# Fitting a helical minibinder to an Hpt domain

How can a small protein cover a greasy patch while also satisfying the polar and charged groups around it? Burying nonpolar side chains is generally favorable, but taking water away from a charge is costly unless a partner replaces it. This site on an Hpt domain-containing protein poses both problems, with aromatic and aliphatic residues alongside acids, bases and amides.

Target sequence: MSLPRKSRKGYYDLKYVLQVAGTDEGFVLEMVKYFVQNTPVVLQRLKKYCREENWNDLAAEAHKFAPGLSFLGITVLEEKIRRVEDCATEGARHESLPRLVEEIDKTGNEVVNVLKQDFSLE

Starting binder, 94 residues: VEEFDDYDEDFEELLELIEAVIENGDDEEAIEELEEAVEELSKRLSINYFLYLFKEGFEYIEENYDEDNPDAIEAYMYLRELFKEFIREKLKNQ

Co-folded model of the target and the binder:
Amino acid sequence: MSLPRKSRKGYYDLKYVLQVAGTDEGFVLEMVKYFVQNTPVVLQRLKKYCREENWNDLAAEAHKFAPGLSFLGITVLEEKIRRVEDCATEGARHESLPRLVEEIDKTGNEVVNVLKQDFSLE
Amino acid sequence: VEEFDDYDEDFEELLELIEAVIENGDDEEAIEELEEAVEELSKRLSINYFLYLFKEGFEYIEENYDEDNPDAIEAYMYLRELFKEFIREKLKNQ
């Protein structure tokens, strides 16, 4: 099986996943499946914390999510998540968060769908 | 805007241990110290940050050592297998 490394739109770059995996294609699929399964849960938490105006938990969730996006080369989502973290920890900028979280939800679902398509997942 | 990252110290420690293995690759103590540190990081950190540390460590080797440096190649391959083992363990527990 030929595994894709990089999406055309910069939605992911699996350079580091492949470097860990070596010839172990099963490891690559385990990582992709983890992200596909975990991301919807993260998106639901972000939306919940934003609706509740729970800025501390919103910032903490964004902080926890961002490093994995770097590893998977998901730069479009990483940039947005880091901005959410910044805005949630800064007092006067909370009013931008509902729109940022909506953008992350949309982009996150697009990335998940591209990964499902490229790796033939459900 | 200043990024606050509680894990900057973890990365600096990891870098020192990687350098020690590259520069003293026949030193069993340096290898054991790296193993123990990676295991401790795996148990304490979220999978997302653990993955990020591997990425940063790999980038450091790439940026600071020639790609044909045999000590750097050996350290990289060791780091890869060490991280893969703990990543799989973390995924199983997620």
């Amino acid at each position: 099986m030929s595994l894709p490394r990089k999406s055309r739109k910069g939605y992911y770059d699996l350079k580091y996943v492949l470097q860990v995996a070596g010839t172990d294609e099963g490891f690559v699929l385990e990582m992709v499946k983890y992200f596909v399964q975990n991301t919807p849960v993260v998106l639901q938490r972000l939306k919940k914390y934003c609706r509740e105006e729970n800025w501390n938990d919103l910032a903490a969730e964004a902080h926890k999510f961002a490093p994995g996006l770097s590893f998977l080369g998901i730069t479009v989502l990483e940039e947005k998540i880091r901005r959410v973290e910044d805005c949630a920890t800064e007092g006067a900028r909370h009013e931008s968060l509902p729109r940022l979280v909506e953008e992350i939800d949309k982009t996150g679902n697009e990335v998940v769908n591209v990964l499902k398509q490229d790796f033939s997942l459900e | 805007v200043e990024e606050f990252d509680d894990y900057d110290e973890d990365f600096e420690e990891l870098l020192e241990l990687i350098e020690a293995v590259i520069e003293n690759g026949d030193d069993e103590e340096a290898i054991e110290e790296l193993e123990e540190a990676v295991e401790e990081l795996s148990k304490r950190l979220s999978i997302n940050y653990f993955l990020y540390l591997f990425k940063e460590g790999f980038e450091y080797i790439e940026e600071n050592y020639d790609e044909d440096n045999p000590d750097a190649i050996e350290a990289y391959m060791y780091l890869r297998e060490l991280f893969k083992e703990f990543i799989r363990e973390k995924l199983k527990n997620q």

All structures and binding effects here are computed rather than measured, and may be mistaken. Each variant is built on the running best and compared with it. Target residues are always labelled as such, and all others belong to the binder.

## 1. F4I+L51Q+R88E

F4 in helix 1 grazes target H63, L51 in helix 3 rests on target M31 and F71, and R88 in helix 4 forms salt bridges with target D24 and E30. What is the verdict?

Result: Predicted to be detrimental, so the start remains the running best. I4 and Q51 touch the same partners, but E88 puts a negative charge near target D24. That repulsion is a likely contributor.

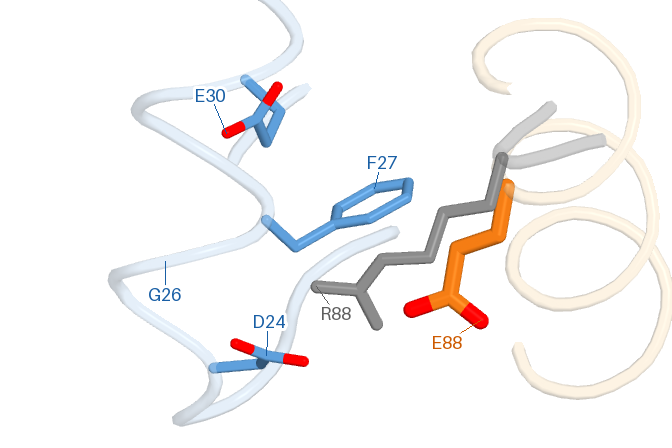
R88E near target D24, F27 and E30, with the old side chain gray, the new one orange and target residues blue. Here and below, any dashes link polar atoms that lie close in one sampled model; a bond that most other predictions lack is treated as absent in the text.

## 2. Y49A+Y76K+R80Q

Y49 in helix 3 lies against target P67. In helix 4, Y76 hydrogen-bonds to the backbone of target Q19, and R80 contacts target Q19 and V20. Would you regret ordering this variant?

Result: No, predicted binding improves, and it becomes the running best. A49 and K76 make little contact, but Q80 adds a hydrogen bond to the backbone of target V20, which may compensate.

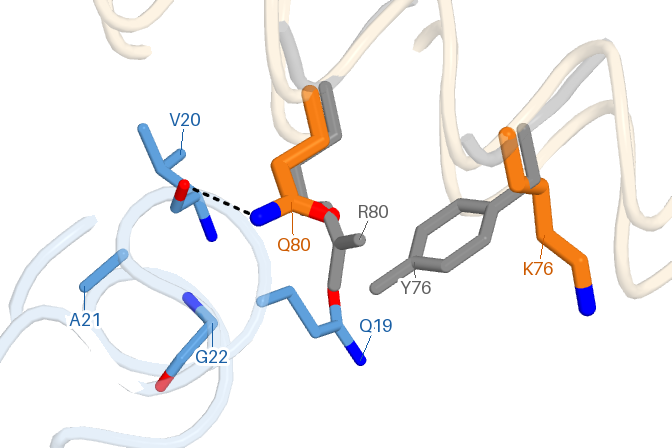
R80Q+Y76K beside target Q19, V20, A21 and G22.

## 3. E2D+Y52F+E59Q

E2 has no steady partner. In helix 3, Y52 covers target P67 and S70, and E59 hydrogen-bonds to target Y16. Do these swaps help or hurt?

Result: They hurt predicted binding and are dropped. Q59 keeps the hydrogen bond, but F52 loses target S70, suggesting that the tyrosine hydroxyl is useful.

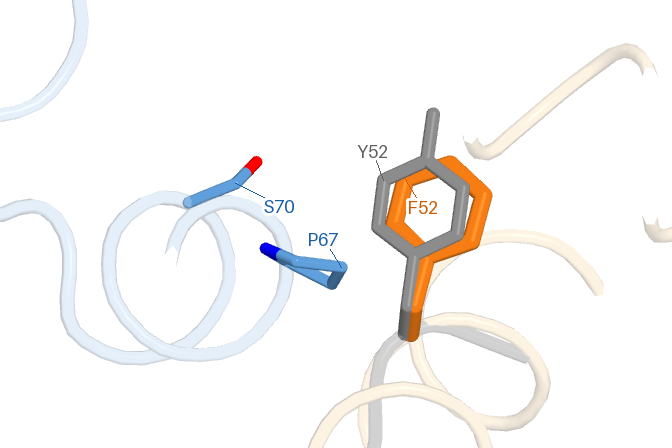
Y52F beside target P67 and S70.

## 4. F4Y+S46D+K84I

F4 rests on target H63, and loop residue S46 brushes target K64. K84 in helix 4 lies across target V20 and F27 and pairs with target D24. Suppose all three change: what happens?

Result: Binding is expected to weaken greatly, so the running best stands. Y4 loses steady contact, and I84 retains only target F27. Either loss could contribute.

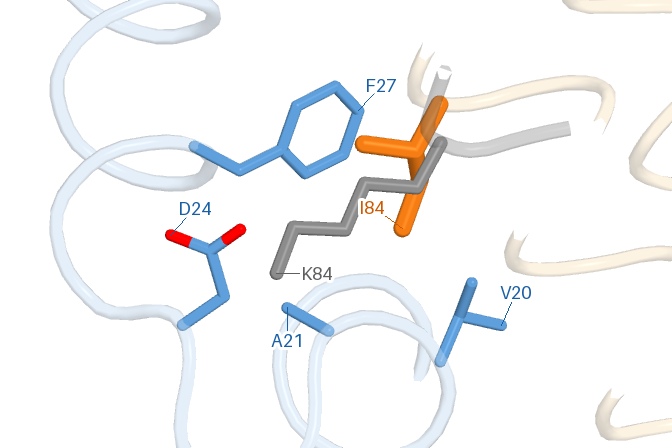
K84I among target V20, D24 and F27.

## 5. E2Y+L51Q+F58L

E2 is unengaged, L51 contacts target M31 and F71, and F58 in helix 3 meets target Q19. What is your verdict?

Result: Neutral in the prediction, and the swaps are not kept. Y2 reaches target R82, L58 switches to target Y16, and Q51 keeps both partners. Glutamine seems tolerable at position 51.

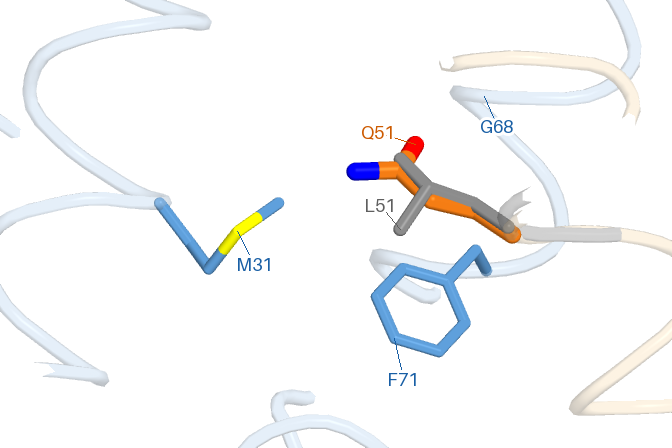
L51Q beside target M31, G68 and F71.

## 6. E3L+N48G+L51Q

E3 in helix 1 has no steady contact at this stage. N48 in helix 3 hydrogen-bonds to the backbone of target K64 and meets target G68, while L51 still touches target M31 and F71. Would this be an order to regret?

Result: No, modelled binding improves, and the swaps carry forward. G48 only skims the surface, Q51 keeps target F71, and L3 stays free. F4 moves onto target A66 and P67, and D6 hydrogen-bonds to target H63. Removing the side chain at 48 may let the helices settle differently.

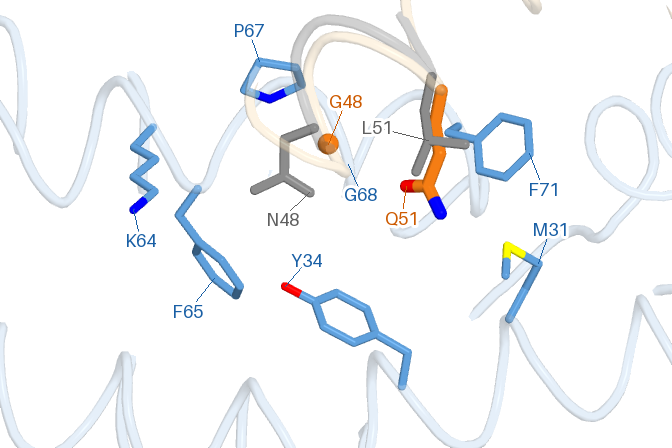
N48G+L51Q near target M31, K64, P67, G68 and F71.

## 7. S46Y+Y52L+I87V

S46 sits against target K64, Y52 against target P67 and S70, and I87 in helix 4 against target F27 and M31. Does this set hurt or help?

Result: It hurts predicted binding badly and is discarded. The binder shifts, and although V87 keeps its partners, Y46 and L52 lose theirs. As in variant 3, replacing Y52 is a plausible cause.

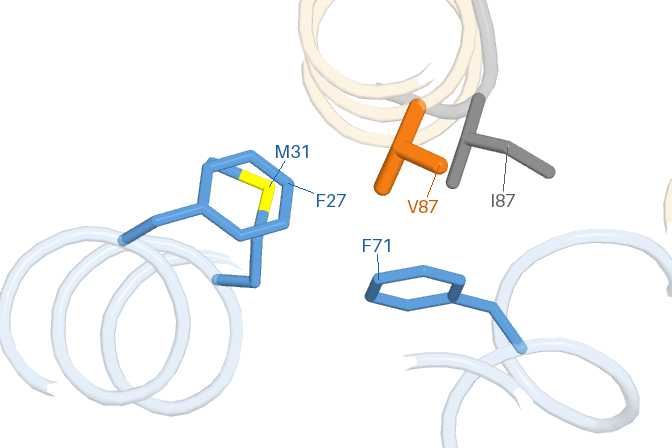
I87V near target F27, M31 and F71, with the old binder laid onto the new pose.

## 8. V1S+E59Q+A72V

V1 grazes target R82, E59 hydrogen-bonds to target Y16, and A72 in helix 4 has no steady target contact. What would these swaps do?

Result: Binding is predicted to improve, giving a new running best. Q59 rests on target Y16 without the hydrogen bond, while S1 and V72 have no steady partners. The contacts do not explain the gain.

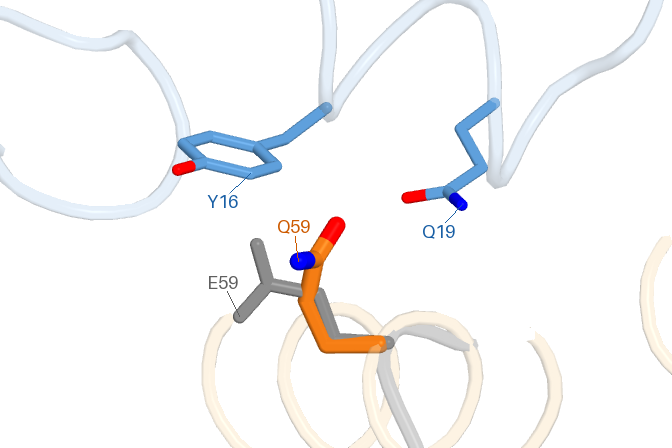
E59Q beside target Y16 and Q19.

## 9. D6N+K84Y+R88Y

D6 in helix 1 hydrogen-bonds to target H63. K84 and R88 both pair with target D24, and R88 also with target E30. What is the verdict on removing these charges?

Result: Computed to be neutral, so nothing is kept. The binder docks differently, however: N6 disengages, Y84 sits among target M31, F35 and F71, and Y88 meets target Y16, S70 and F71. New aromatic packing may offset the lost salt bridges.

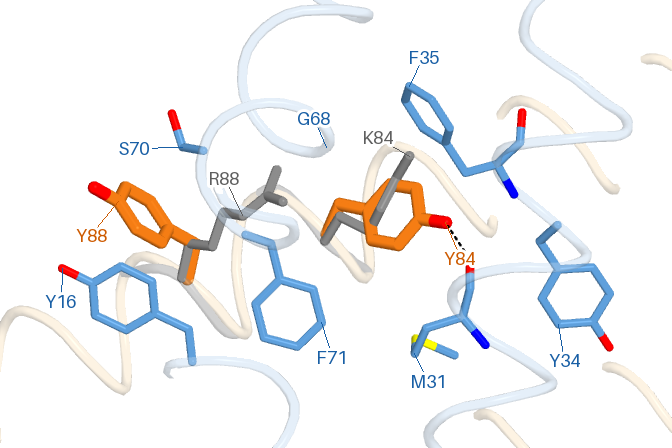
K84Y+R88Y near target Y16, M31, F35 and F71, with the old binder laid onto the new pose.

## 10. D6N+G48V+K84M

D6 bonds to target H63, G48 skims target P67 and G68, and K84 contacts target D24 and F27. Would you regret this order?

Result: Probably, since predicted binding is far worse, and the swaps are dropped. No reliable pose emerges. Valine might crowd a spot where glycine fits, but no contacts are available to check this.

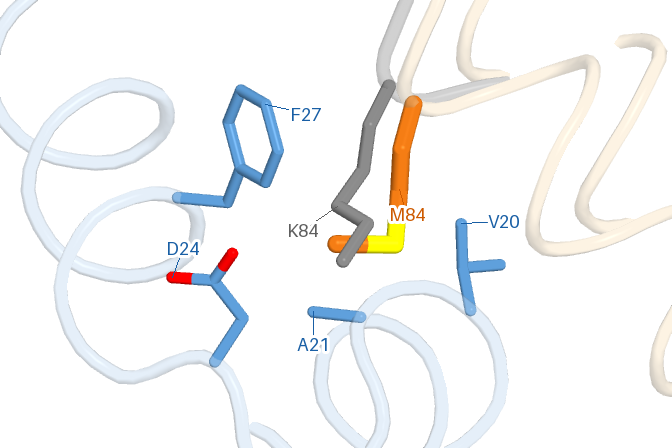
K84M near target V20, D24 and F27.

## 11. Q51Y+Q80W+L91N

Q51 touches target F71, Q80 bonds to the backbone of target Q19 beside target V20 and A21, and L91 in helix 4 leans on target Y34. Help or harm?

Result: Severe harm is predicted, and the running best stays. The binder cannot be placed with confidence, so crowding by the new rings and loss of leucine packing are only guesses.

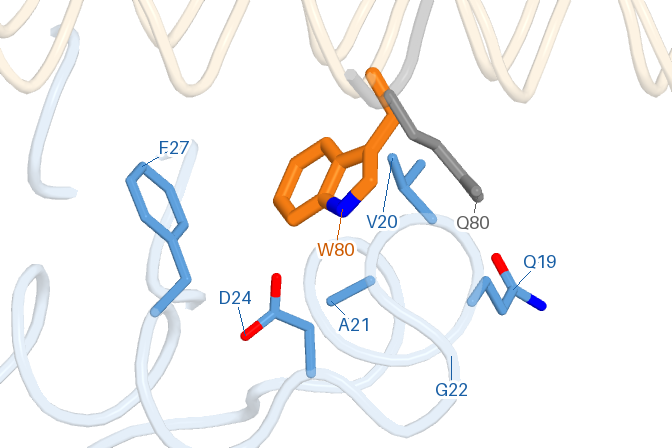
Q80W near target Q19, V20, A21 and G22.

## 12. F4I+E62D+F83L

F4 covers target A66 and P67, E62 in helix 3 hydrogen-bonds to target Q19, and F83 in helix 4 spans target V20, F27 and F71. Suppose each shrinks: what follows?

Result: Modelled binding weakens, and the variant is set aside. D62 keeps its bond, L3 takes over from a disengaged I4, and L83 retains only target V20. The contacts do not reveal which swap is responsible.

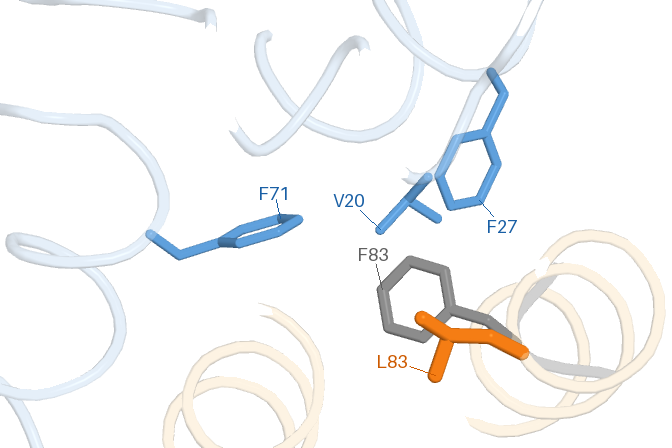
F83L among target V20, F27 and F71.

## 13. Q59T+L91M+Q94M

Q59 rests on target Y16 and L91 on target Y34, which the terminal Q94 also brushes. What is the verdict here?

Result: Strongly detrimental in the prediction, and not kept. Both methionines contact target Y34, but T59 loses target Y16 and F54 loses target V20. Short, branched threonine may lack the reach needed at 59.

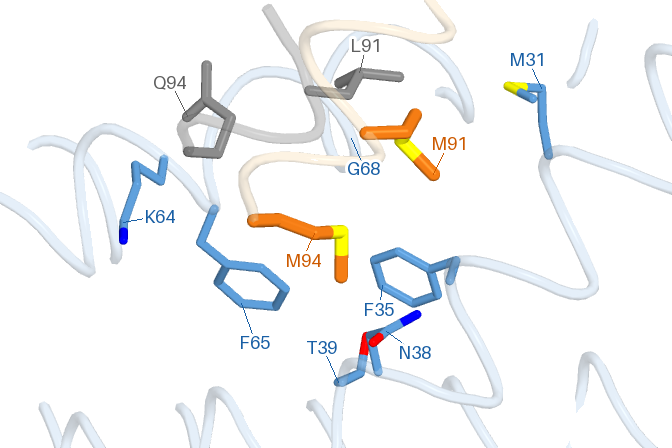
L91M+Q94M near target M31, F35 and N38, with the old binder laid onto the new pose.

## 14. D6L+K55V+Q94W

D6 bonds to target H63, and Q94 grazes target Y34. K55 in helix 3 lies along target Y16 and F71 and hydrogen-bonds to target S70. Would ordering this bring regret?

Result: Probably, as computed binding falls sharply, leaving the running best unchanged. W94 gains packing on target Y34, Q37 and N38, but L6 and V55 cannot make the old hydrogen bonds, and F4 and Y52 leave target P67. The added bulk apparently cannot repay these losses.

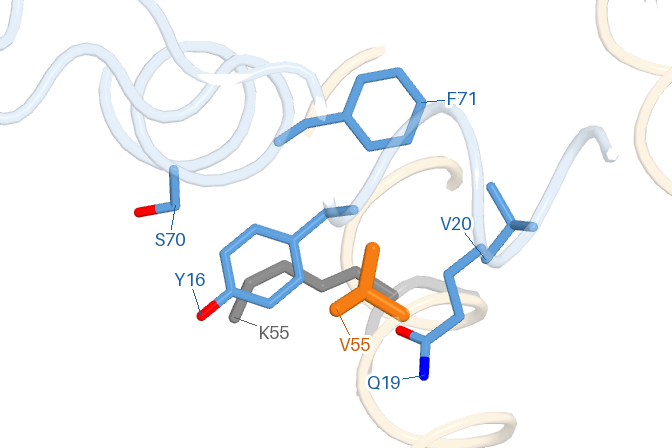
K55V beside target Y16, S70 and F71.

## 15. D8R+E16D+K84P

D8 and E16 in helix 1 have no steady target partners, while K84 touches target F27 and pairs with target D24. Do the swaps hurt or help?

Result: They help predicted binding and are carried forward. P84 keeps target F27 without the salt bridge, R8 and D16 remain free, and L3 replaces F4 on target A66 and P67. Proline often distorts a helix and might adjust the fit here, but its effect is not isolated.

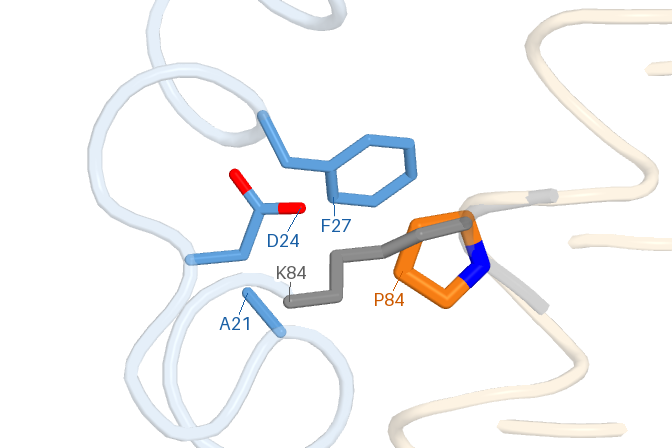
K84P beside target A21, D24 and F27.

## 16. F83T+P84L

F83 contacts target V20, F27 and F71, and P84 touches target F27. What happens if both neighbors change?

Result: Binding is expected to weaken greatly, and neither swap is kept. There is no trustworthy pose to explain why, though losing proline may undo a useful backbone shape.

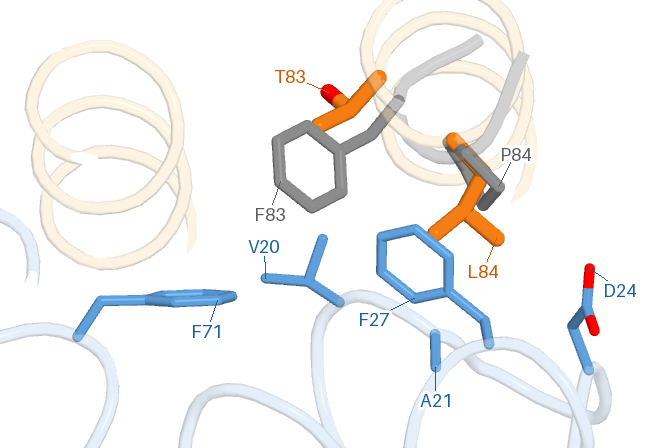
P84L+F83T near target V20, F27 and F71, with the variant laid onto the earlier design's pose.

## 17. M77E+F83A

M77 in helix 4 has no steady target contact, while F83 still spans target V20, F27 and F71. What is your verdict?

Result: Predicted to be beneficial, and both swaps are kept. E77 is unengaged and A83 only grazes target V20, but E62 gains a salt bridge to target K15 and a hydrogen bond to target Y16, and P84 reaches target V20. Removing the ring may let its neighbors seat better.

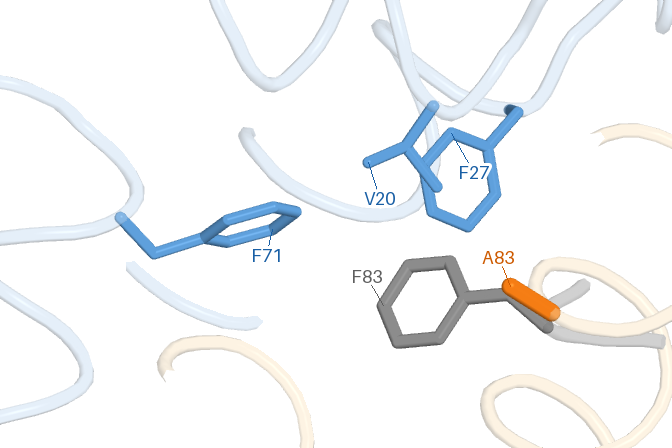
F83A among target V20, F27 and F71.

## What the predictions favor

Variant 17 is the overall best, with far better predicted binding than the start. It combines the swaps of variants 2, 6, 8, 15 and 17.

Final binder: SELFDDYREDFEELLDLIEAVIENGDDEEAIEELEEAVEELSKRLSIGAFQYLFKEGFQYIEENYDEDNPDVIEAKEYLQELAPEFIREKLKNQ

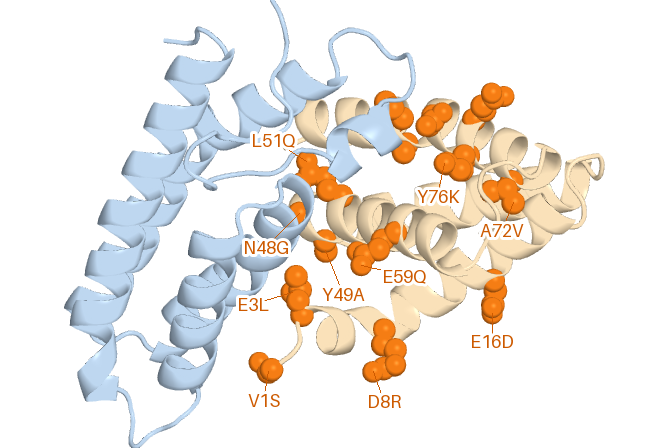
The final complex, with the target pale blue, the binder pale orange and side chains that differ from the start as orange spheres.

Because swaps come in groups, single-position preferences are inferences. On helix 3, the predictions favor side chains that combine packing with a polar tip: Q51 on target F71, Y52 on target P67 and S70, K55 on target Y16, S70 and F71, Q59 on target Y16, and E62 beside target K15.

On helix 4, they favor an amide at 80 facing the target backbone, nonpolar P84, I87 and L91 along target V20, F27, M31 and Y34, and positive R88 against target D24 and E30. Helix 1 adds L3 and Y7 on target P67, and D6 by target H63 and R82.

More bulk is not reliably better, since the best design has glycine at 48 and alanine at 83. The predictions favor leaving those positions small, and avoiding an acid at 88, replacement of Y52, or short branched side chains at 55 and 59.